Q: Bacterial dihydrofolate reductase offers a small designed protein an awkward site: positive charges beside an exposed aromatic ring, with loops close by. What does that ask of a binder? Here are the two chains.

Target, dihydrofolate reductase: MQIVLIAAVSENNVIAKDGEMPWNLPSDLKYFKNQTWGLPVLMGRKTLDSFGHGKPLPGRLNIVISHNPDYKPDGVVVVPTFNDAQFIAKEKDYNVIMVIGGGQIYAQTIDKADKLLVTRVHKTIENGDTFFPEIDPKKWKLTSNEDFPADDKNSDPYSFQVWEKK

Starting binder: MKILSMHYDLNGIEEDLELDIDDPEDFDNEEILILMLAVRQNEDVPEEVRELVEKLERSMSEEQRRRLERVKKSDLGFEVENIRVSISN

Co-folded model of the target and the binder:
Amino acid sequence: MQIVLIAAVSENNVIAKDGEMPWNLPSDLKYFKNQTWGLPVLMGRKTLDSFGHGKPLPGRLNIVISHNPDYKPDGVVVVPTFNDAQFIAKEKDYNVIMVIGGGQIYAQTIDKADKLLVTRVHKTIENGDTFFPEIDPKKWKLTSNEDFPADDKNSDPYSFQVWEKK
Amino acid sequence: MKILSMHYDLNGIEEDLELDIDDPEDFDNEEILILMLAVRQNEDVPEEVRELVEKLERSMSEEQRRRLERVKKSDLGFEVENIRVSISN
Repeated sequence: MQIVLIAAVSENNVIAKDGEMPWNLPSDLKYFKNQTWGLPVLMGRKTLDSFGHGKPLPGRLNIVISHNPDYKPDGVVVVPTFNDAQFIAKEKDYNVIMVIGGGQIYAQTIDKADKLLVTRVHKTIENGDTFFPEIDPKKWKLTSNEDFPADDKNSDPYSFQVWEKK
Repeated sequence: MKILSMHYDLNGIEEDLELDIDDPEDFDNEEILILMLAVRQNEDVPEEVRELVEKLERSMSEEQRRRLERVKKSDLGFEVENIRVSISN
């Protein structure tokens, strides 16, 4: 099972401020959809509530980690642990699981991950409240970096980065 | 520049989308599947759209094709209805 983290992350490792992403990057949303579509996506409940607006992302196997036995939203597989999520994906003949957040889910999965798909947003965010884990250069190698300017649609310059475990 | 307009219901929610038909490299996998369904379900689709879909199908990687087939055949919550497509200049 390949474990891939995908996130948009500021220069100072912020992924959210006040429950929202502090940028507007439609090109990154398209990249995210294209990378995750048709695959298992793993998230915490808060990510489903905010990014998914309480509804599963269409065209993906939505898996939420929660210990609440009464939490059973339609169209979502709820499991208590990351190992359970991997088991479900394997039983459905998937060989990859896409971790889409939030901060606590990234923190608990990054050491087990094989690849990071990081959109580096070239902006420093003051007073961010949710963070992506530090990417240790002793463990991770940047293998691809593609830079884009801000434009009429995208509020900030950004780079699509691929990090692979050494 | 030709604009492809697509109108459809995704999981009961109306969606509207405009794409530059002359820039197909920017189409994501979801947009490609909706176009493929439009061509398969509707004989009244403009010929330019039919030709675009044939080109997109030929250029698909094996990985893209597998993911598209999973969404088509598996219960991944992707129900598309009432697809309408048109082209304008």

A: It asks for several chemistries at once. The target's Lys30 and Lys33 call for negative charge, its Trp37 for side chains that pack against a ring, and its loops at Pro58 to Arg60 and Lys92 to Tyr94 for close-fitting partners. In the starting binder, Asp28, Glu30 and Glu31 pair with the lysines, Asn29, Leu33, Leu68 and Val71 lie against Trp37, Arg67 and Arg70 hydrogen-bond to target backbone, and Leu76 and Phe78 cover the Gly59 loop. Everything here, structures and effects alike, is computed by a structural model: likely, but not verified by experiment.

Q: Start with p.Ile13Ser + p.Phe27Leu + p.Asp28Val + p.Leu76Met: good idea or bad idea for binding?

A: Bad idea; predicted binding drops. The clearest loss is in the loop at binder position 28, where Asp28 makes a salt bridge with target Lys33. Val28 still packs on Lys30 and Asn34 but carries no charge to pair with a lysine, which probably hurts. Ile13 and Phe27 lose only faint touches to Lys55 and Lys30, and Met76 keeps all of Leu76's contacts. The parent sequence stays as it was.

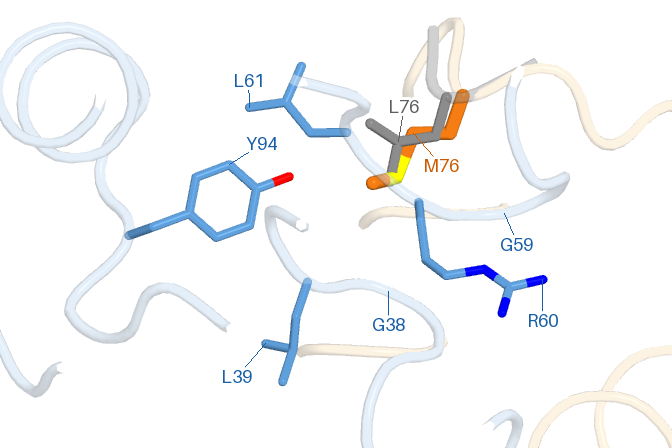
Close-up of p.Leu76Met near target Gly38, Gly59, Arg60 and Leu61, with the old side chain gray, the new one orange and the target blue. Dashes in these pictures mark polar contacts in a single prediction; only those that persist from model to model count as bonds in the text.

Q: Tighter or looser binding after p.Asn29His + p.Glu31Tyr + p.Arg67Trp?

A: Much looser, by prediction. In the parent sequence, helix residue Asn29 hydrogen-bonds to target Asn34 and packs on Trp37, Glu31 pairs with Lys30, and the Arg67 side chain hydrogen-bonds to the backbone of Asn34, Gln35 and Trp37. The variant's modelled pose is too uncertain to show what replaces them. One likely problem is that Trp67 cannot match arginine's hydrogen bonding. The unedited parent carries on.

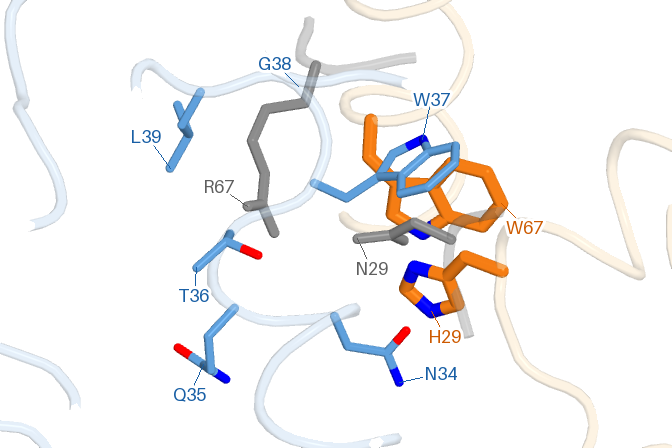
Close-up of p.Arg67Trp and p.Asn29His near target Asn34, Gln35, Trp37 and Leu39.

Q: How would p.Ile13Met + p.Glu30Asp + p.Gly77Ser change the interaction with the target?

A: It would weaken it greatly, the model predicts. On the first helix, Asp30 keeps Glu30's salt bridge with target Lys33 and its packing on Trp37, but the shorter side chain no longer packs on Lys33. Glu31, though unedited, loses its salt bridge with Lys30. Met13 gives up a faint touch to Lys55, while Ser77 still grazes the Gly59 loop. These losses look too small to explain so large a drop. The parent sequence is unchanged.

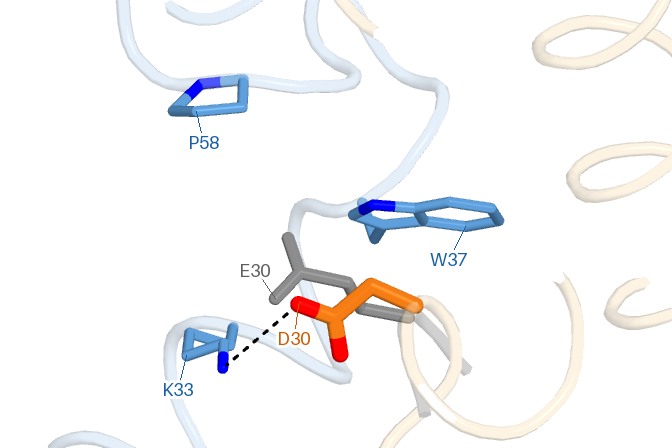
Close-up of p.Glu30Asp near target Lys33, Trp37 and Pro58.

Q: Does the p.Glu31Tyr + p.Leu76Ile + p.Phe78Arg variant retain, exceed or fall short of the parent's binding?

A: It falls far short of it, by prediction. Two of these residues sit in the binder's last loop: Leu76 packs on target Gly38, Gly59, Arg60 and Leu61 and shares a backbone hydrogen bond with Gly59, while Phe78 covers Trp37, Pro58 and Gly59. Glu31 pairs with Lys30. The new pose can't be trusted in detail, but Arg78 puts a charge where an aromatic ring had packed, a plausible cost. The parent sequence remains the reference.

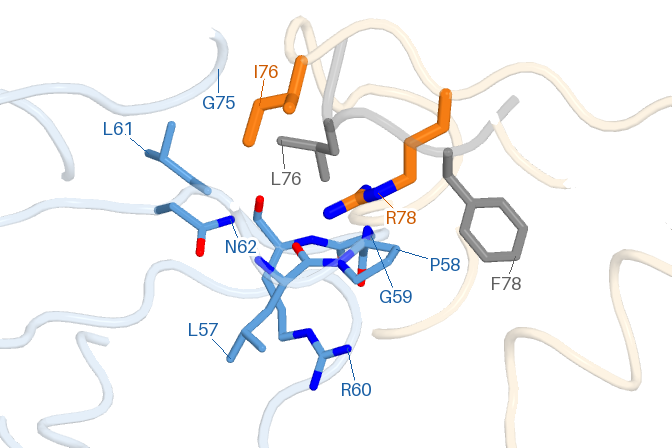
Close-up of p.Leu76Ile and p.Phe78Arg, laid onto the earlier design's pose, near target Pro58, Gly59, Arg60 and Leu61.

Q: Quick one: does p.Leu33Ile + p.Arg67Lys + p.Arg70Ala + p.Leu76Ser make the binder bind better?

A: No, it is predicted to bind much worse. Four contact positions change together: Leu33 on Trp37, Arg67 on the Asn34 to Trp37 backbone, Leu76 on the Gly59 loop, and Arg70, whose side chain hydrogen-bonds to the backbone of target Lys92 and Asp93 and packs on Tyr94. The model settles on no reliable pose. Ala70 is too small and nonpolar to replace those hydrogen bonds, a likely part of the loss. The variant is dropped.

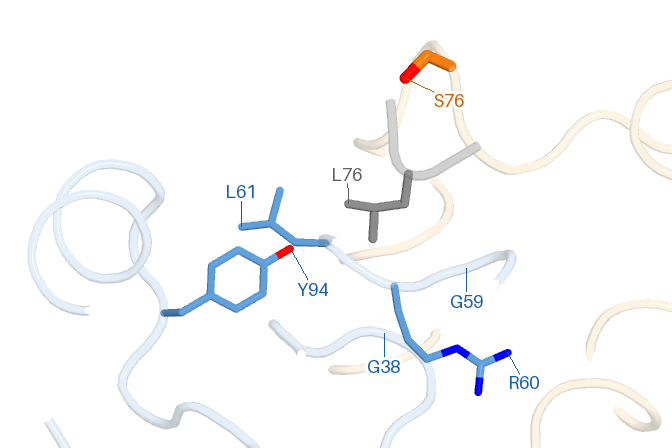
Close-up of p.Leu76Ser, laid onto the earlier design's pose, near target Gly38, Gly59, Arg60, Leu61 and Tyr94.

Q: And p.Leu33Phe + p.Glu63Gln + p.Leu76Val: good idea or bad idea?

A: Neither, really. Predicted binding holds about steady. Phe33 packs on target Trp37 as Leu33 did. Val76 keeps the backbone hydrogen bond with Gly59 and packing on Gly59 and Arg60, but the smaller side chain gives up Gly38 and Leu61. Gln63 loses a faint touch to Leu39. Elsewhere, Asp28 gains a salt bridge with Lys30 while Asp26 loses its hydrogen bond there and Val71 its packing on Gly59, so gains and losses may offset. The parent sequence stays.

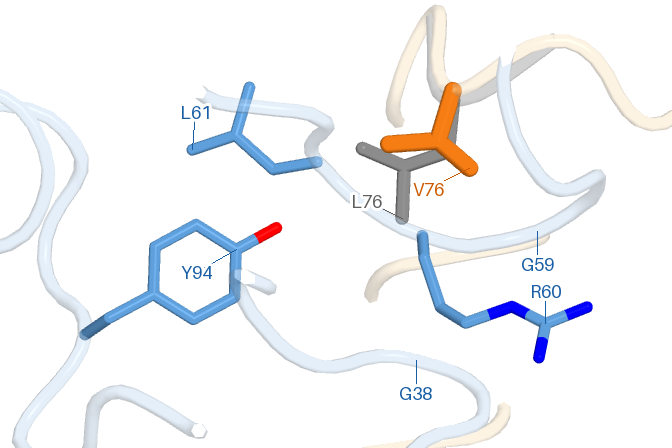
Close-up of p.Leu76Val near target Gly38, Gly59, Arg60, Leu61 and Tyr94.

Q: Tighter or looser binding after p.Met6Leu + p.Asn29Phe + p.Leu33Gln?

A: Much tighter, by prediction. Phe29 gives up Asn29's side-chain hydrogen bond to target Asn34 but keeps the backbone one, and packs on both Asn34 and Trp37. Gln33 still packs on Trp37 and adds a hydrogen bond to it. Nearby, Glu25 gains a backbone hydrogen bond to Lys30 and Asp26 a salt bridge with it, while Glu31's salt bridge disappears. Better use of Trp37, by an aromatic and a polar neighbor, is a reasonable inference, though the credit can't be divided. Position 6 lies off the interface. This variant becomes the parent sequence.

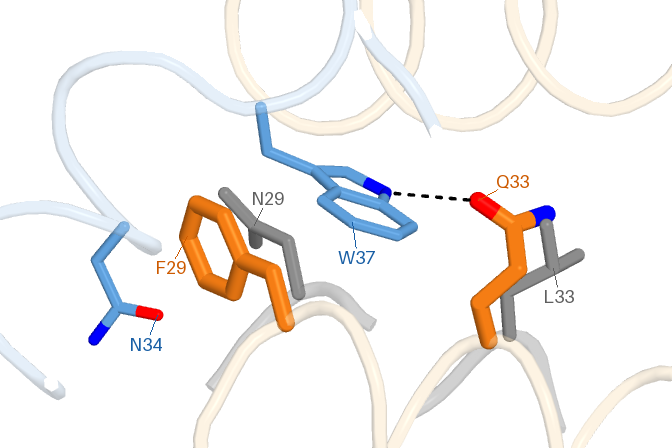
Close-up of p.Asn29Phe and p.Leu33Gln near target Asn34 and Trp37.

Q: How would p.Gln33Tyr + p.Leu68Tyr + p.Val71Leu change the interaction with the target?

A: It would weaken it greatly, according to the model. Tyr33 packs on target Trp37 but loses Gln33's hydrogen bond. On the third helix, Tyr68 packs on Trp37 where Leu68 only grazed it, and Leu71 keeps Val71's packing on Trp37 and Gly59. Phe78 even gains contacts, though Glu25 loses its hydrogen bond to Lys30. The contacts don't account for the size of the drop; crowding by three larger side chains around one ring is possible. The parent sequence from the previous exchange stands.

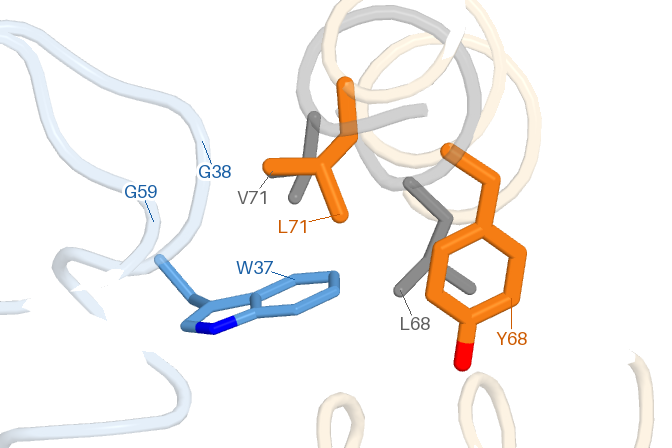
Close-up of p.Val71Leu and p.Leu68Tyr near target Trp37, Gly38 and Gly59.

Q: Does the p.Asp26Glu + p.Glu30Gln + p.Gln33Ala variant retain, exceed or fall short of the parent's binding?

A: It falls short of it, by prediction. Glu26 only brushes target Lys30, where Asp26 has both a backbone hydrogen bond and a salt bridge. Gln30 keeps Trp37 but loses the salt bridge and packing on Lys33, and Ala33 is too short to do more than graze Trp37. Weaker charge pairing with the two lysines probably contributes. The parent is kept.

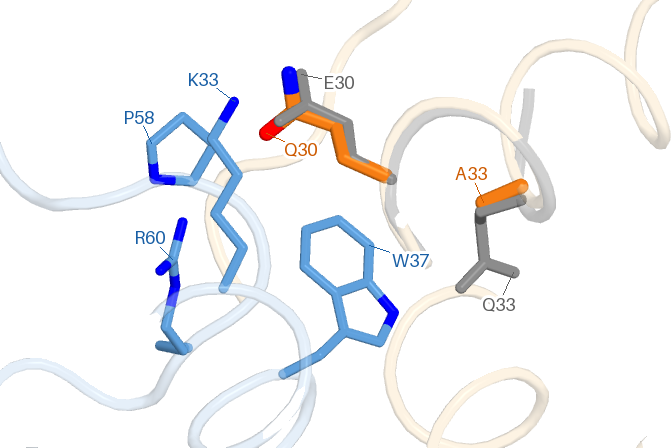
Close-up of p.Glu30Gln and p.Gln33Ala near target Lys33, Trp37, Pro58 and Arg60.

Q: Quick one: does p.Arg67Lys + p.Leu76Tyr + p.Phe78Ile help the binder?

A: No, it is predicted to bind much worse. Tyr76 packs only on target Leu61, losing Gly38, Gly59, Arg60 and the backbone hydrogen bond with Gly59; tyrosine is probably too bulky for leucine's place. Lys67 still hydrogen-bonds to the backbone of Asn34 and Gln35 but not Trp37, and Ile78 still packs on Trp37. Arg70 also loses its hydrogen bond to Asp93. None of this is carried forward.

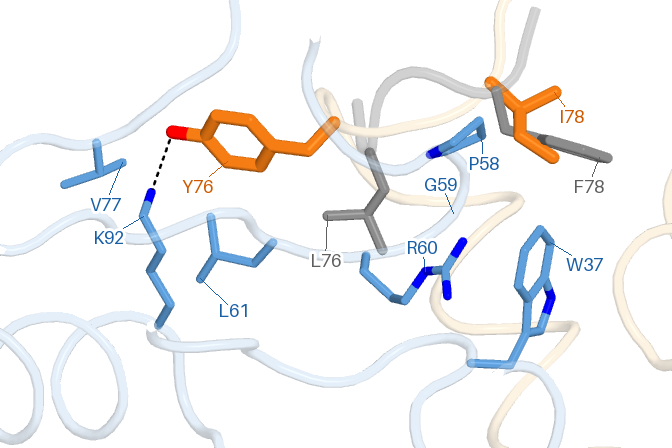
Close-up of p.Leu76Tyr and p.Phe78Ile near target Trp37, Gly59, Arg60 and Leu61.

Q: What about p.Asn42Gly + p.Arg65Lys + p.Leu68Phe + p.Asp75Gly: good idea or bad idea?

A: Good idea; predicted affinity rises. Only position 68 changes its contact: Leu68 grazes target Trp37, whereas Phe68 packs on it, a sensible match of aromatic with aromatic. Positions 42, 65 and 75 touch nothing on the target before or after, yet they could still matter through the binder's own fold, so Phe68 isn't proven to be the cause. All four substitutions enter the parent sequence.

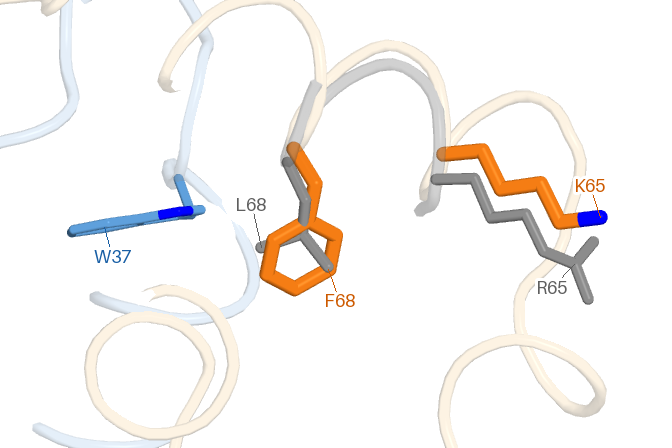
Close-up of p.Leu68Phe and p.Arg65Lys near target Trp37.

Q: Tighter or looser binding after p.Glu25Lys + p.Asp28Ser + p.Leu76Glu?

A: Looser, by prediction. Lys25 loses Glu25's backbone hydrogen bond to target Lys30, Ser28 loses Asp28's salt bridge with Lys33, and Glu76 merely grazes Gly59 and Leu61, without the backbone hydrogen bond. Small gains by Leu10 on Pro58 and Phe78 on Gly59 don't compensate. Removing negative charge near two lysines, and adding a positive one, is a likely cost. The parent sequence is retained.

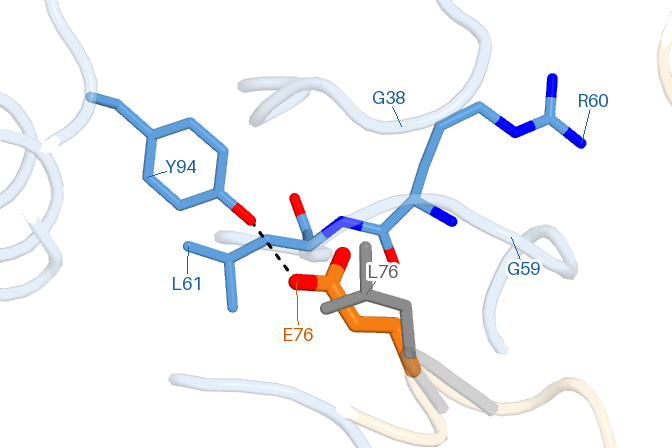
Close-up of p.Leu76Glu near target Gly38, Gly59, Arg60, Leu61 and Tyr94.

Q: How would p.Glu25Met + p.Phe29Tyr + p.Glu30Phe + p.Phe68Trp change the interaction?

A: It would weaken it greatly, the model predicts. Tyr29 keeps all of Phe29's contacts, and Trp68 still packs on target Trp37. Phe30 also packs there but loses the salt bridge and packing on Lys33, while Met25 only grazes Lys30. Losing two negative charges near the lysines fits the direction, if not fully the size, of the drop. The parent sequence is untouched.

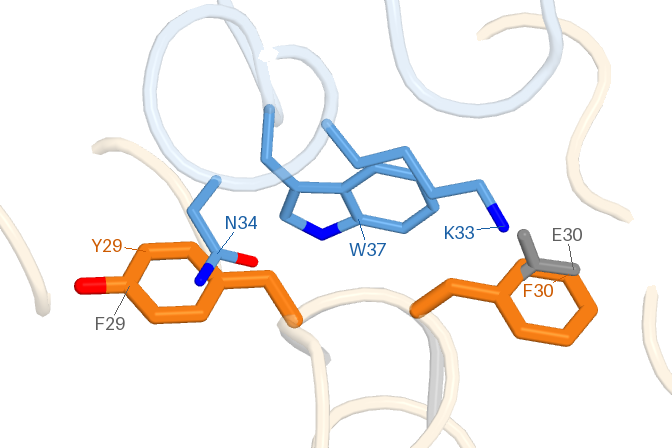
Close-up of p.Phe29Tyr and p.Glu30Phe near target Lys33, Asn34 and Trp37.

Q: Does the p.Glu30Lys + p.Gln33His + p.Leu76Pro variant retain, exceed or fall short of the parent's binding?

A: It falls far short of it, by prediction. His33 keeps both the hydrogen bond to target Trp37 and the packing. Lys30 still packs on Trp37 but loses Lys33, and two like charges there should repel. Pro76 loses every contact Leu76 had and only skims Gly75. The parent goes on unchanged.

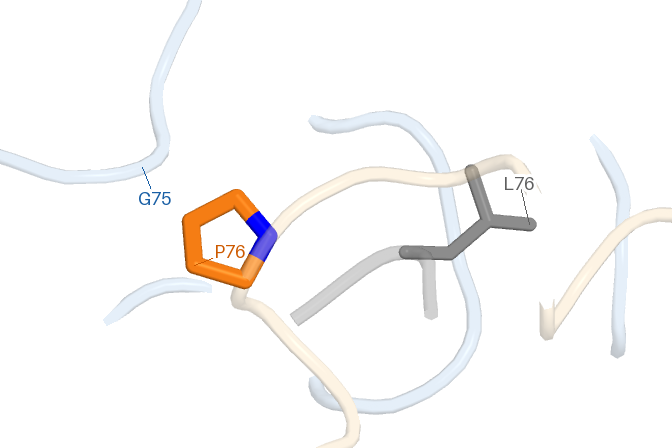
Close-up of p.Leu76Pro near target Gly75, with the old binder laid onto the new pose.

Q: Quick one: does p.Glu25Gln + p.Glu30Ile + p.Arg70His improve binding?

A: No, it is predicted to bind worse. Gln25 no longer holds target Lys30, and Ile30 keeps Trp37 but not Lys33. His70 still packs on Tyr94 yet loses Arg70's hydrogen bonds to the backbone of Lys92 and Asp93. Asp26 also loses its salt bridge with Lys30. Neutral side chains replacing acids beside lysines probably explain part of it. The parent sequence holds.

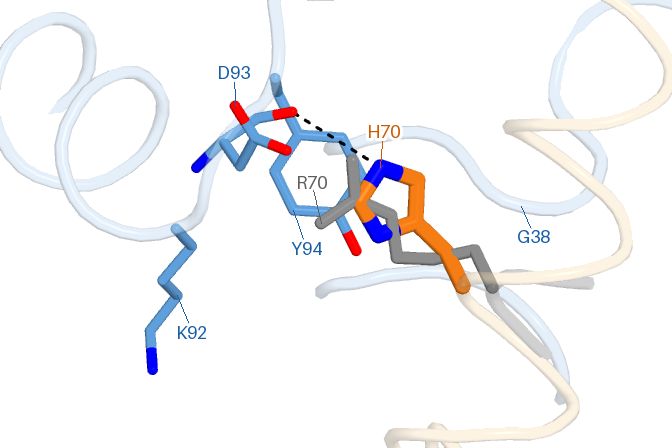
Close-up of p.Arg70His near target Gly38, Lys92, Asp93 and Tyr94.

Q: Then p.Gln33Val + p.Arg67Leu + p.Leu76Tyr + p.Phe78Tyr: good idea or bad idea?

A: Bad idea; predicted binding drops sharply. Leu67 packs on target Gly38 and Leu39, but its nonpolar side chain can't make Arg67's hydrogen bonds, a likely cost. Val33 loses the hydrogen bond to Trp37, and Tyr76 only skims the loops. Tyr78 gains packing on Pro58 and Gly59, but Glu30 loses Lys33 and Arg70 its hydrogen bond to Lys92. The variant is set aside.

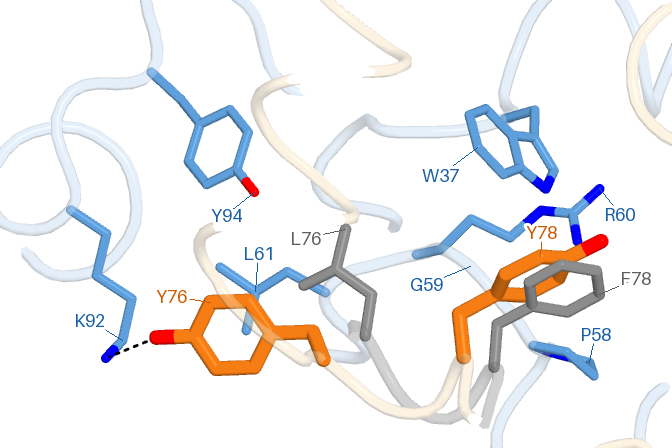
Close-up of p.Leu76Tyr and p.Phe78Tyr near target Trp37, Pro58, Gly59, Arg60 and Tyr94.

Q: Tighter or looser binding after p.Glu25Asp + p.Asp26Trp + p.Arg67Val?

A: Looser, by prediction. Asp25 keeps the backbone hydrogen bond to target Lys30. Trp26 loses both of Asp26's interactions with Lys30 and packs on Lys153 instead, while Val67 keeps only Leu39. Replacing two charged side chains with uncharged ones likely costs polar contacts that packing doesn't repay. The parent sequence remains.

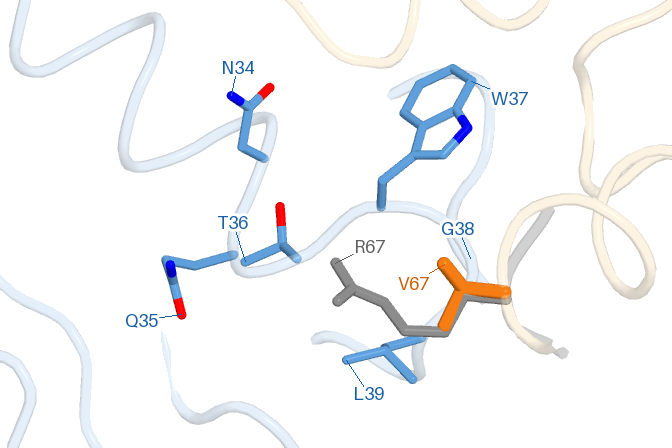
Close-up of p.Arg67Val near target Asn34, Gln35, Trp37 and Leu39.

Q: How would p.Glu14Pro + p.Gln41Arg + p.Glu63Asp change the interaction with the target?

A: It likely wouldn't change it much; predicted binding stays about the same. None of the three positions has a steady target contact before or after, which fits the flat result. The parent sequence is kept.

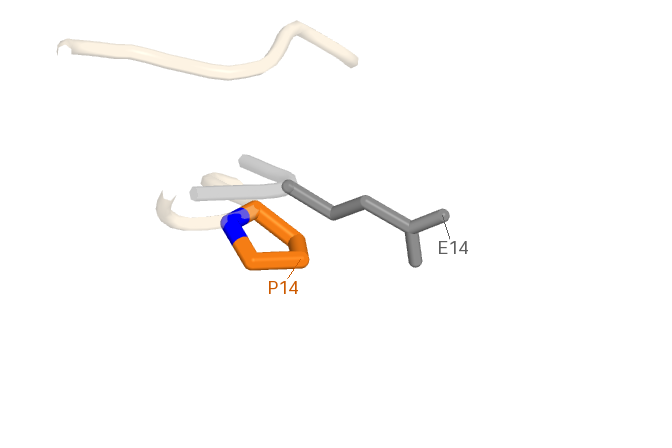
Close-up of p.Glu14Pro, with no target residue close enough to be drawn.

Q: Which sequence is the best overall, and how does it compare with the start?

A: It is the parent sequence last updated with Phe68, predicted to bind far better than the starting binder, with a confidently modelled interface.

Best design: MKILSLHYDLNGIEEDLELDIDDPEDFDFEEIQILMLAVRQGEDVPEEVRELVEKLERSMSEEQKRRFERVKKSGLGFEVENIRVSISN

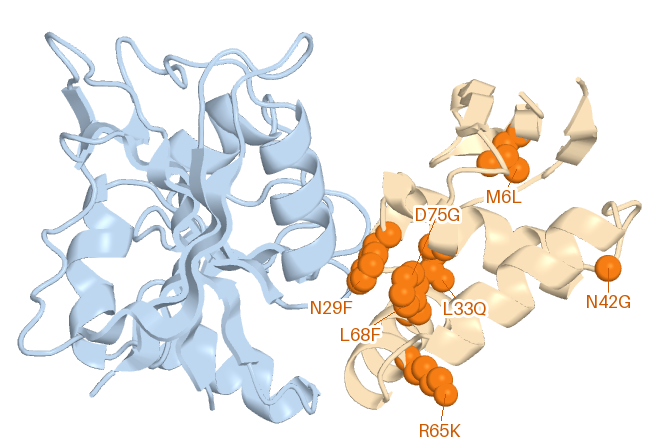
The whole final complex, target pale blue and binder pale orange, with side chains that differ from the start as orange spheres.

Q: So what does this target want from a binder?

A: The predictions favor acids facing the lysines: Asp26 at target Lys30, and Asp28 and Glu30 at Lys33. Every variant that replaces one of them is weaker, though always with other substitutions present. Glu31 seems less critical, since its salt bridge is absent from the best design.

Around Trp37, they favor Phe29, Gln33 and Phe68, with Val71 alongside. More bulk or more contact isn't automatically better, as the variant with Tyr33, Tyr68 and Leu71 suggests.

Arg67 and Arg70 are best kept for their hydrogen bonds to target backbone; even lysine at 67 appears only in much weaker variants. At 76, a modest nonpolar side chain suits the Gly59 loop: leucine is best supported and valine seems tolerated, while tyrosine, glutamate and proline lose most contacts there. Phe78 is the safest choice at its position, though its replacements were never tested alone.

What to avoid is positive charge facing the lysines, and trading the arginines for side chains that only pack.